# A nanobody against a YqcC-like domain, side chain by side chain

The starting design is a 118-residue nanobody that sits across helices and neighbouring loops of a YqcC-like domain-containing protein from a Porticoccaceae bacterium. Every structure and outcome described here is computed, and none is measured.

Target sequence: MRAADKYEHLMNLLNELQTELKLAGLWSDTEPSKVPLSSIQPFGLDTLTFYEWLQFVLVKKLRLICDRRESLPDSSDVTTMAEEVFKSDEITAPEVLRILSIIDRFISHA

Starting nanobody: QVQLVESGGGLVQAGGSLRLSCAASRSVNYKLDRGWYRQAPGKQRELVADINRDGTTNYADSVKGRFTIARDNAKNTAYLQMNSLKPEDTAVYYCNAARFSMFAYALWGQGTQVTVSS

Residues are numbered sequentially along each chain, without an antibody numbering scheme. The nanobody's CDR3 loop lies on a largely nonpolar patch that includes target Phe50, Trp53, Leu58 and Met81. Beside it, binder Arg53 (CDR2) and Arg99 (CDR3) form salt bridges with target Asp77. CDR1 meets the helix bearing target Glu84, and the binder's framework Val2 makes a backbone hydrogen bond to target Ser88.

Each mutant is compared with the parent sequence, meaning the best design so far. Edits always refer to the binder.

## CDR3 and the surface around target Trp53 and Ser75

The first mutant is p.Tyr105Ser. This CDR3 tyrosine rests against target Thr49, Phe50, Trp53 and Met81, and hydrogen-bonds to the backbone of target Leu48 and Phe50. The edit is predicted to be severely damaging, and the model cannot place the nanobody with confidence. Serine keeps a hydroxyl, but it is probably too short to reach that backbone or fill the ring's space.

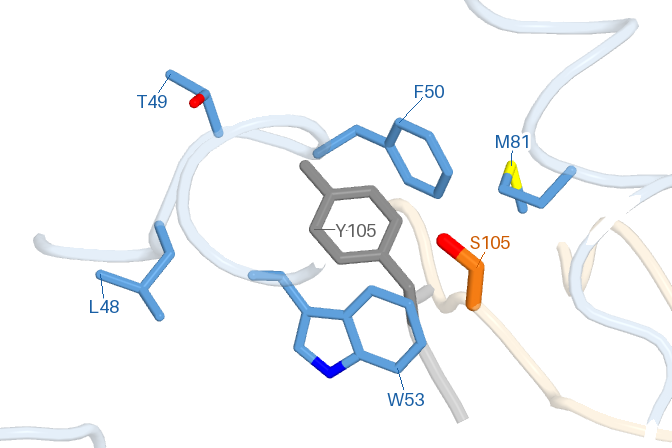
The p.Tyr105Ser mutant is laid onto the parent's pose, with the old side chain gray, the new one orange, and target Leu48, Thr49, Phe50, Trp53 and Met81 blue. Here and below, any dashes link polar atoms that lie close in one sampled model; the description keeps to bonds found in a majority of the models.

In p.Ser27Asp + p.Ser101Glu, two serines become acidic. Binder Ser27 in CDR1 grazes target Glu84 and Lys87, while Ser101 in CDR3 just reaches target Ser75. The result is a large predicted loss, with no reliable binding arrangement. Added negative charge may sit badly near target Glu84 and Asp77, though this mutant cannot separate the two edits.

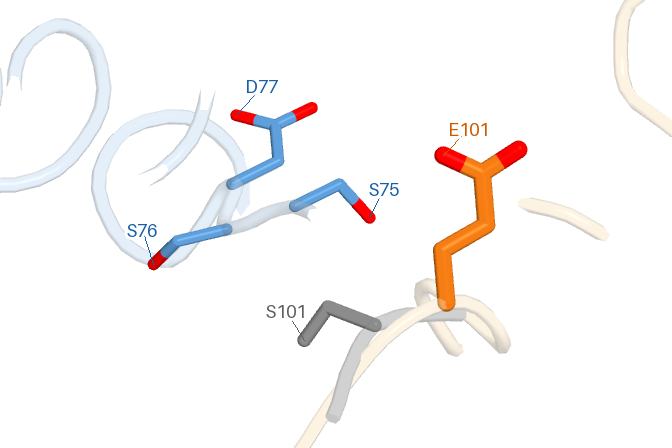
The p.Ser101Glu edit is shown with target Ser75, Ser76 and Asp77.

Next comes p.Ser101Glu alone, replacing the serine that brushes target Ser75. It underperforms in silico, though by less than the pair, suggesting that Asp27 adds a cost of its own. The pose is again uncertain, so contacts cannot explain why glutamate fares poorly in this parent.

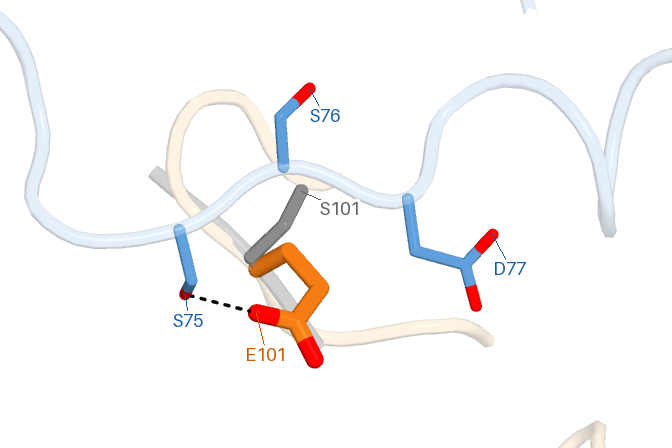
Target Ser75, Ser76 and Asp77 are drawn beside p.Ser101Glu.

The mutant p.Ala98Met + p.Tyr105Arg changes a CDR3 alanine at the edge of target Met81, along with the tyrosine lying against target Phe50 and Trp53. It is predicted to destabilize the complex greatly and yields no dependable pose. Arginine puts a flexible, charged group where a ring meets nonpolar surface, and methionine may crowd the loop. Either could be responsible.

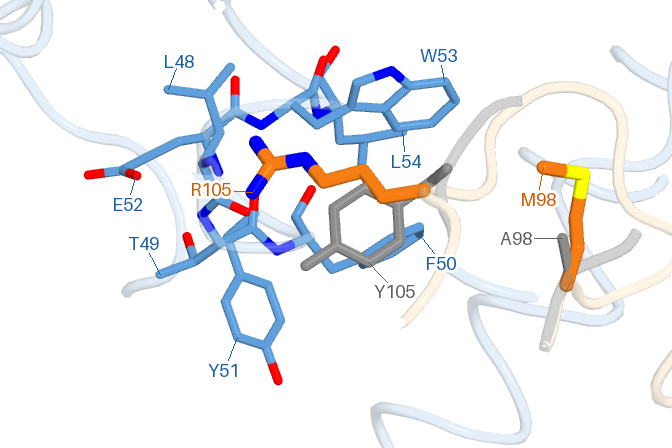
The p.Ala98Met + p.Tyr105Arg mutant is laid onto the parent's pose near target Leu48, Thr49, Phe50 and Trp53.

In p.Ala97Lys + p.Phe103Leu, both edits again fall in CDR3. Ala97 has only glancing contact with target Met81, whereas Phe103 nestles against target Leu58, Lys61 and Leu62. This mutant underperforms badly in silico, and its placement is unresolved. Lysine may be too large for position 97, or leucine may cover less of the target helix than a flat ring does.

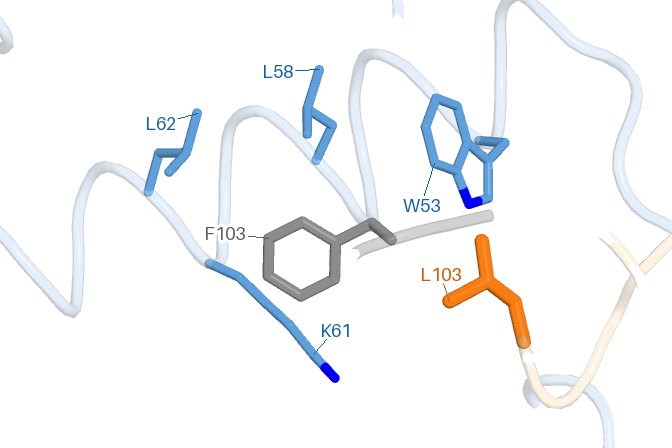
The p.Phe103Leu edit is laid onto the parent's pose among target Trp53, Leu58, Lys61 and Leu62.

The single edit p.Phe103Ser removes the same ring from beside target Leu58, Lys61 and Leu62. A large predicted loss follows, with no trustworthy pose. Since nothing else changes, position 103 evidently matters in the model, probably because a small polar side chain leaves this hydrophobic surface uncovered.

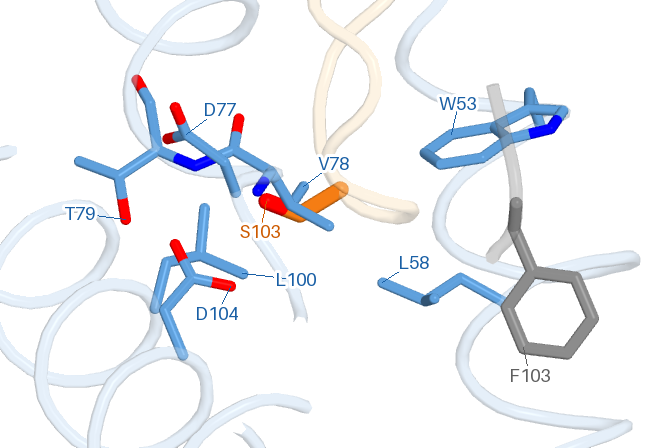
The p.Phe103Ser mutant is laid onto the parent's pose, with target residues including Trp53, Leu58, Asp77 and Val78.

With p.Ser101Tyr + p.Met102Leu, the changes fall on the serine near target Ser75 and the methionine leaning on target Pro73. Together they are predicted to be highly damaging, and no clear pose emerges. Tyrosine may be too bulky beside this target loop, or branched leucine may fit the proline less well than flexible methionine.

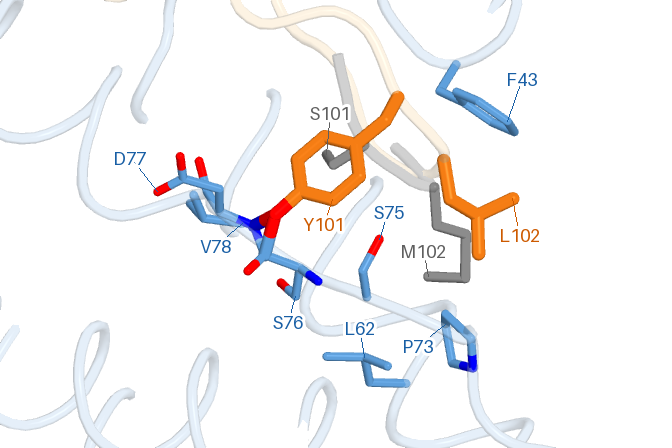
The p.Ser101Tyr + p.Met102Leu edits appear with target residues including Pro73, Ser75, Ser76 and Asp77.

The edit p.Tyr105Phe removes only the hydroxyl with which the tyrosine bonds to the backbone of target Leu48 and Phe50. The mutant underperforms in silico, though less severely than the serine version. Phenylalanine still contacts target Thr49, Phe50, Trp53 and Met81, but the hydrogen bonding is gone. The comparison suggests that the ring holds the pose and the hydroxyl adds to it by satisfying backbone polar groups.

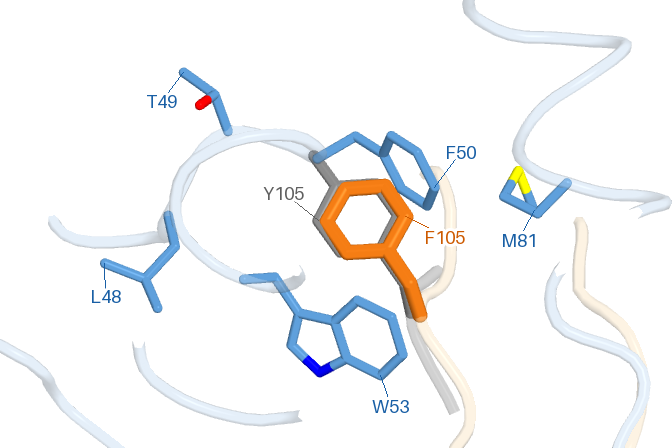
The p.Tyr105Phe edit is shown among target Leu48, Thr49, Phe50, Trp53 and Met81.

## Around target Asp77 and Met81

The mutant p.Leu32Phe + p.Arg99Leu alters two loops. Leu32 in CDR1 lies against target Met81 and Glu84, and Arg99 in CDR3 runs along target Asp77 and Thr80 while forming its salt bridge to the aspartate. The pair is predicted to destabilize the complex sharply, leaving the pose in doubt. Leucine cannot supply the positive charge, and phenylalanine may overfill position 32.

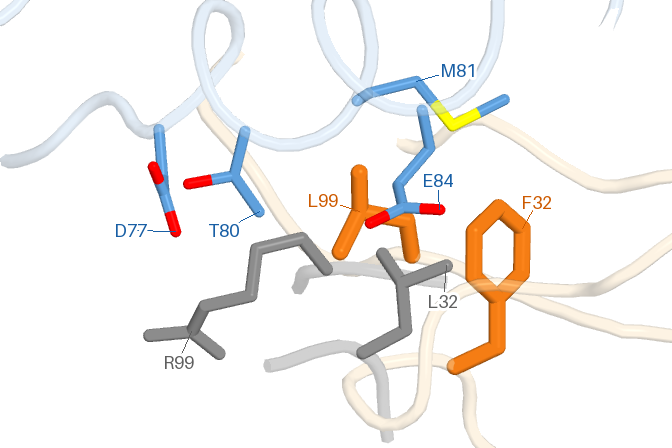
Target Asp77, Thr80, Met81 and Glu84 are drawn with p.Leu32Phe + p.Arg99Leu.

In p.Ala97Tyr + p.Arg99Asn, the alanine skimming target Met81 becomes aromatic, and the arginine paired with target Asp77 becomes short and neutral. This brings a large predicted loss without a settled pose. Asparagine is polar but lacks arginine's reach and charge, although the bulk of Tyr97 is also a plausible cause.

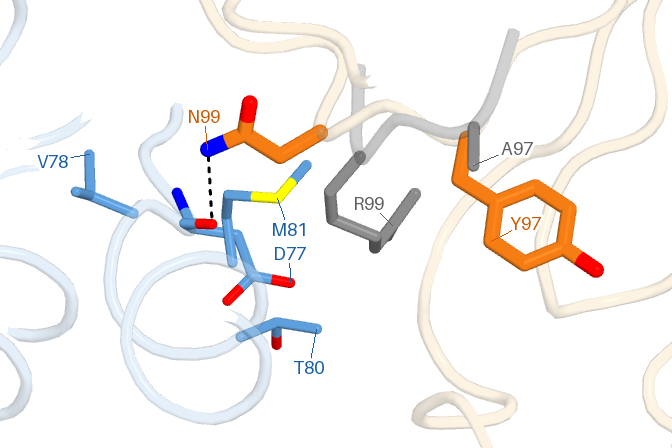
The p.Ala97Tyr + p.Arg99Asn edits are shown near target Asp77, Val78, Thr80 and Met81.

The edit p.Tyr105His puts a different ring at the position touching target Thr49, Phe50, Trp53 and Met81. It is predicted to be very damaging, and the nanobody's position becomes uncertain. Histidine can form hydrogen bonds, but it is smaller and more polar than tyrosine. It probably neither reaches the target backbone nor suits the nonpolar surroundings.

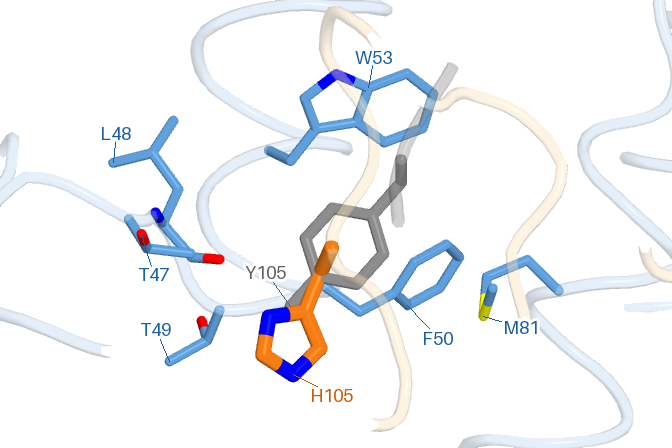
The p.Tyr105His edit is drawn with target Thr47, Leu48, Thr49, Phe50, Trp53 and Met81.

## CDR1 and CDR3 along the target's helices

The mutant p.Asn29Ser shortens a CDR1 residue whose backbone hydrogen-bonds to target Glu84. It outperforms the parent in silico. Ser29 keeps that bond, adds hydrogen bonding through its side chain and sits snugly against the glutamate. A short hydroxyl donor seems well placed to meet this carboxylate. The edit is carried forward into the parent sequence.

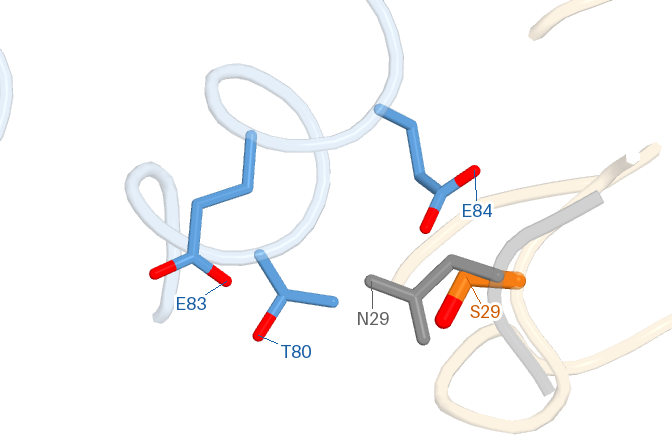
The p.Asn29Ser edit is shown beside target Thr80, Glu83 and Glu84.

On that background, p.Ala97Ile enlarges the CDR3 alanine at the fringe of target Met81. The outcome is a predicted loss. Isoleucine still scarcely reaches the methionine, but contacts shift elsewhere. Binder Leu32 gains target Thr80, and binder Phe103 trades target Ile65 for Trp53. Binder Leu107 and Trp108 lose target Met81 and Phe43, respectively. The extra bulk appears to nudge the loop without adding useful contact of its own, and the parent keeps alanine.

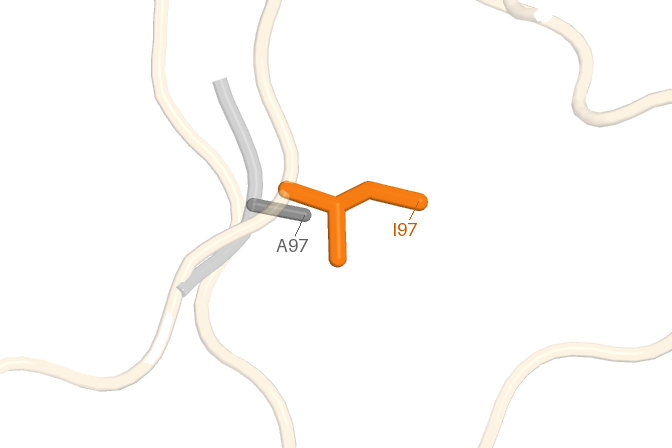
The p.Ala97Ile edit is shown with no target residue close enough to be drawn.

The mutant p.Ser101Glu + p.Phe103Tyr changes two CDR3 residues. In the current parent, Ser101 grazes target Ser75, and Phe103 contacts target Leu58, Lys61, Leu62, Ile65 and Pro73. The combination is predicted to be advantageous and becomes the parent sequence. Glu101 now lies against target Ser75 and hydrogen-bonds to it. Tyr103 retains the ring's contacts apart from target Leu62, and binder framework Trp108 shifts from target Phe43 to Pro42.

Glutamate at 101 underperformed on its own in the starting design, so its effect may depend on Tyr103, Ser29 or both. Tyrosine at 103 is never tested alone, and the credit belongs to the combination.

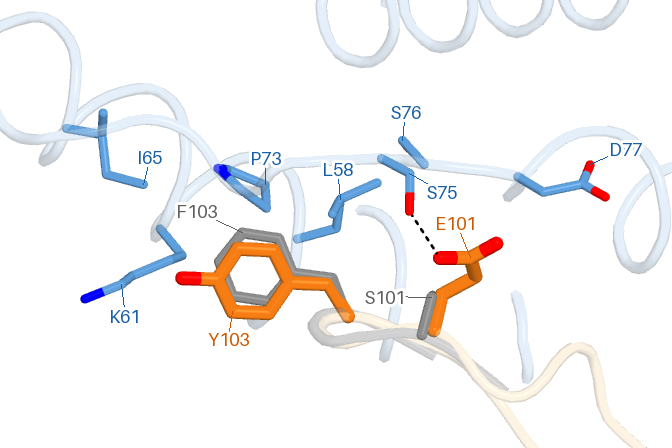
The p.Ser101Glu + p.Phe103Tyr edits are shown with target Leu58, Lys61, Ile65, Pro73, Ser75, Ser76 and Asp77.

In CDR1, p.Lys31Pro replaces a lysine that lightly touches target Thr80 and Glu83. The edit is predicted to destabilize the complex severely, and no convincing pose is found. Such slight contact does not explain so large an effect. Proline may distort the backbone between binder Ser29 and Leu32, and it also removes a positive charge near an acidic surface.

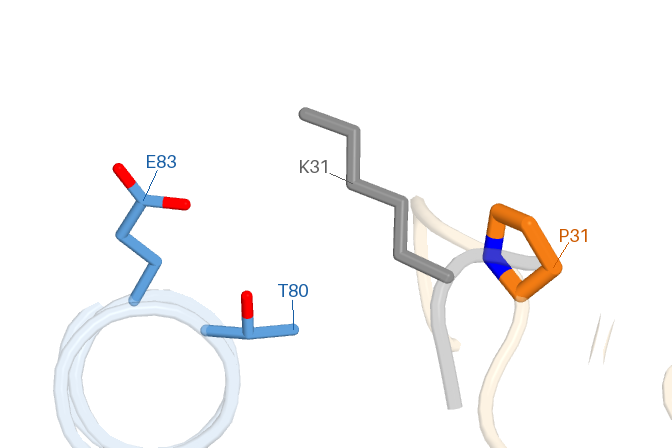
The p.Lys31Pro mutant is laid onto the parent's pose beside target Thr80 and Glu83.

The mutant p.Leu32Phe + p.Arg99His changes the leucine against target Met81 and Glu84 and the arginine that contacts target Thr80 and pairs with Asp77. It falls far short of the parent in silico, with no dependable placement. Histidine is shorter than arginine and mostly uncharged at neutral pH, so it probably cannot sustain the salt bridge. Phe32 may also contribute.

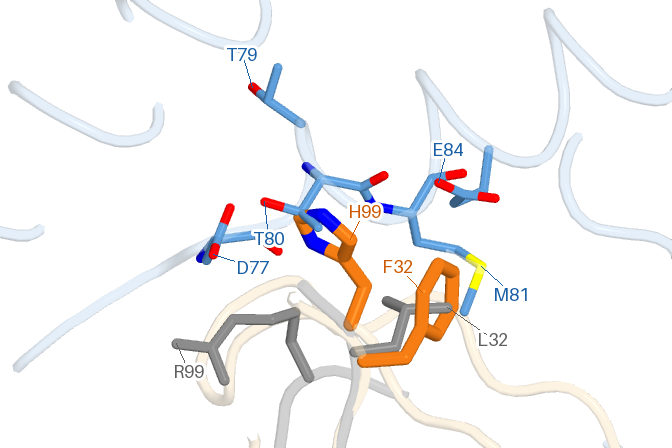
The p.Leu32Phe + p.Arg99His mutant is laid onto the parent's pose near target Asp77, Thr79, Thr80, Met81 and Glu84.

## The interface as a whole

The best design carries p.Asn29Ser + p.Ser101Glu + p.Phe103Tyr. It shows a large predicted gain over the starting nanobody, and its interface is modelled with confidence.

Final nanobody: QVQLVESGGGLVQAGGSLRLSCAASRSVSYKLDRGWYRQAPGKQRELVADINRDGTTNYADSVKGRFTIARDNAKNTAYLQMNSLKPEDTAVYYCNAARFEMYAYALWGQGTQVTVSS

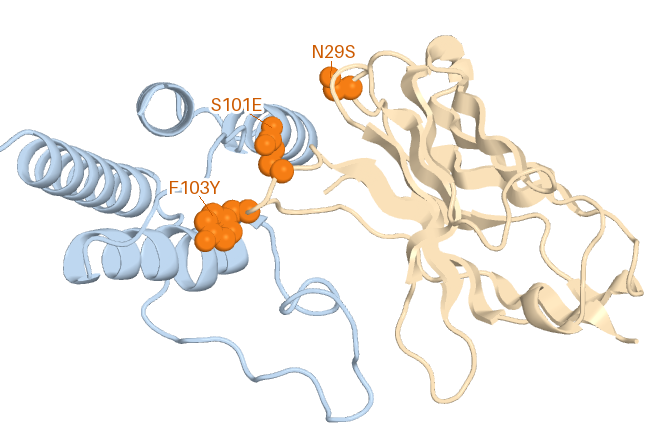
The whole final complex is shown with the target pale blue, the binder pale orange, and the side chains that differ from the start as orange spheres.

The predictions favor two aromatic anchors in CDR3. Binder position 105 is best served by tyrosine, with its ring against target Phe50, Trp53 and Met81 and its hydroxyl at the backbone of target Leu48 and Phe50. Position 103 appears to need a large ring against target Leu58, Lys61, Ile65 and Pro73.

Around these anchors, the predictions favor short polar Ser29 facing target Glu84, and Glu101 facing target Ser75 when Ser29 and Tyr103 accompany it. They also support keeping binder Arg99 opposite target Asp77, Leu32 against target Met81 and Met102 against target Pro73, although these are only ever changed alongside another edit.

The changes to avoid, on this computed evidence, are small or charged replacements for the anchors, extra bulk at binder position 97, proline at 31 and probably aspartate at 27. Even a residue that hardly meets the target may help shape the loop that does.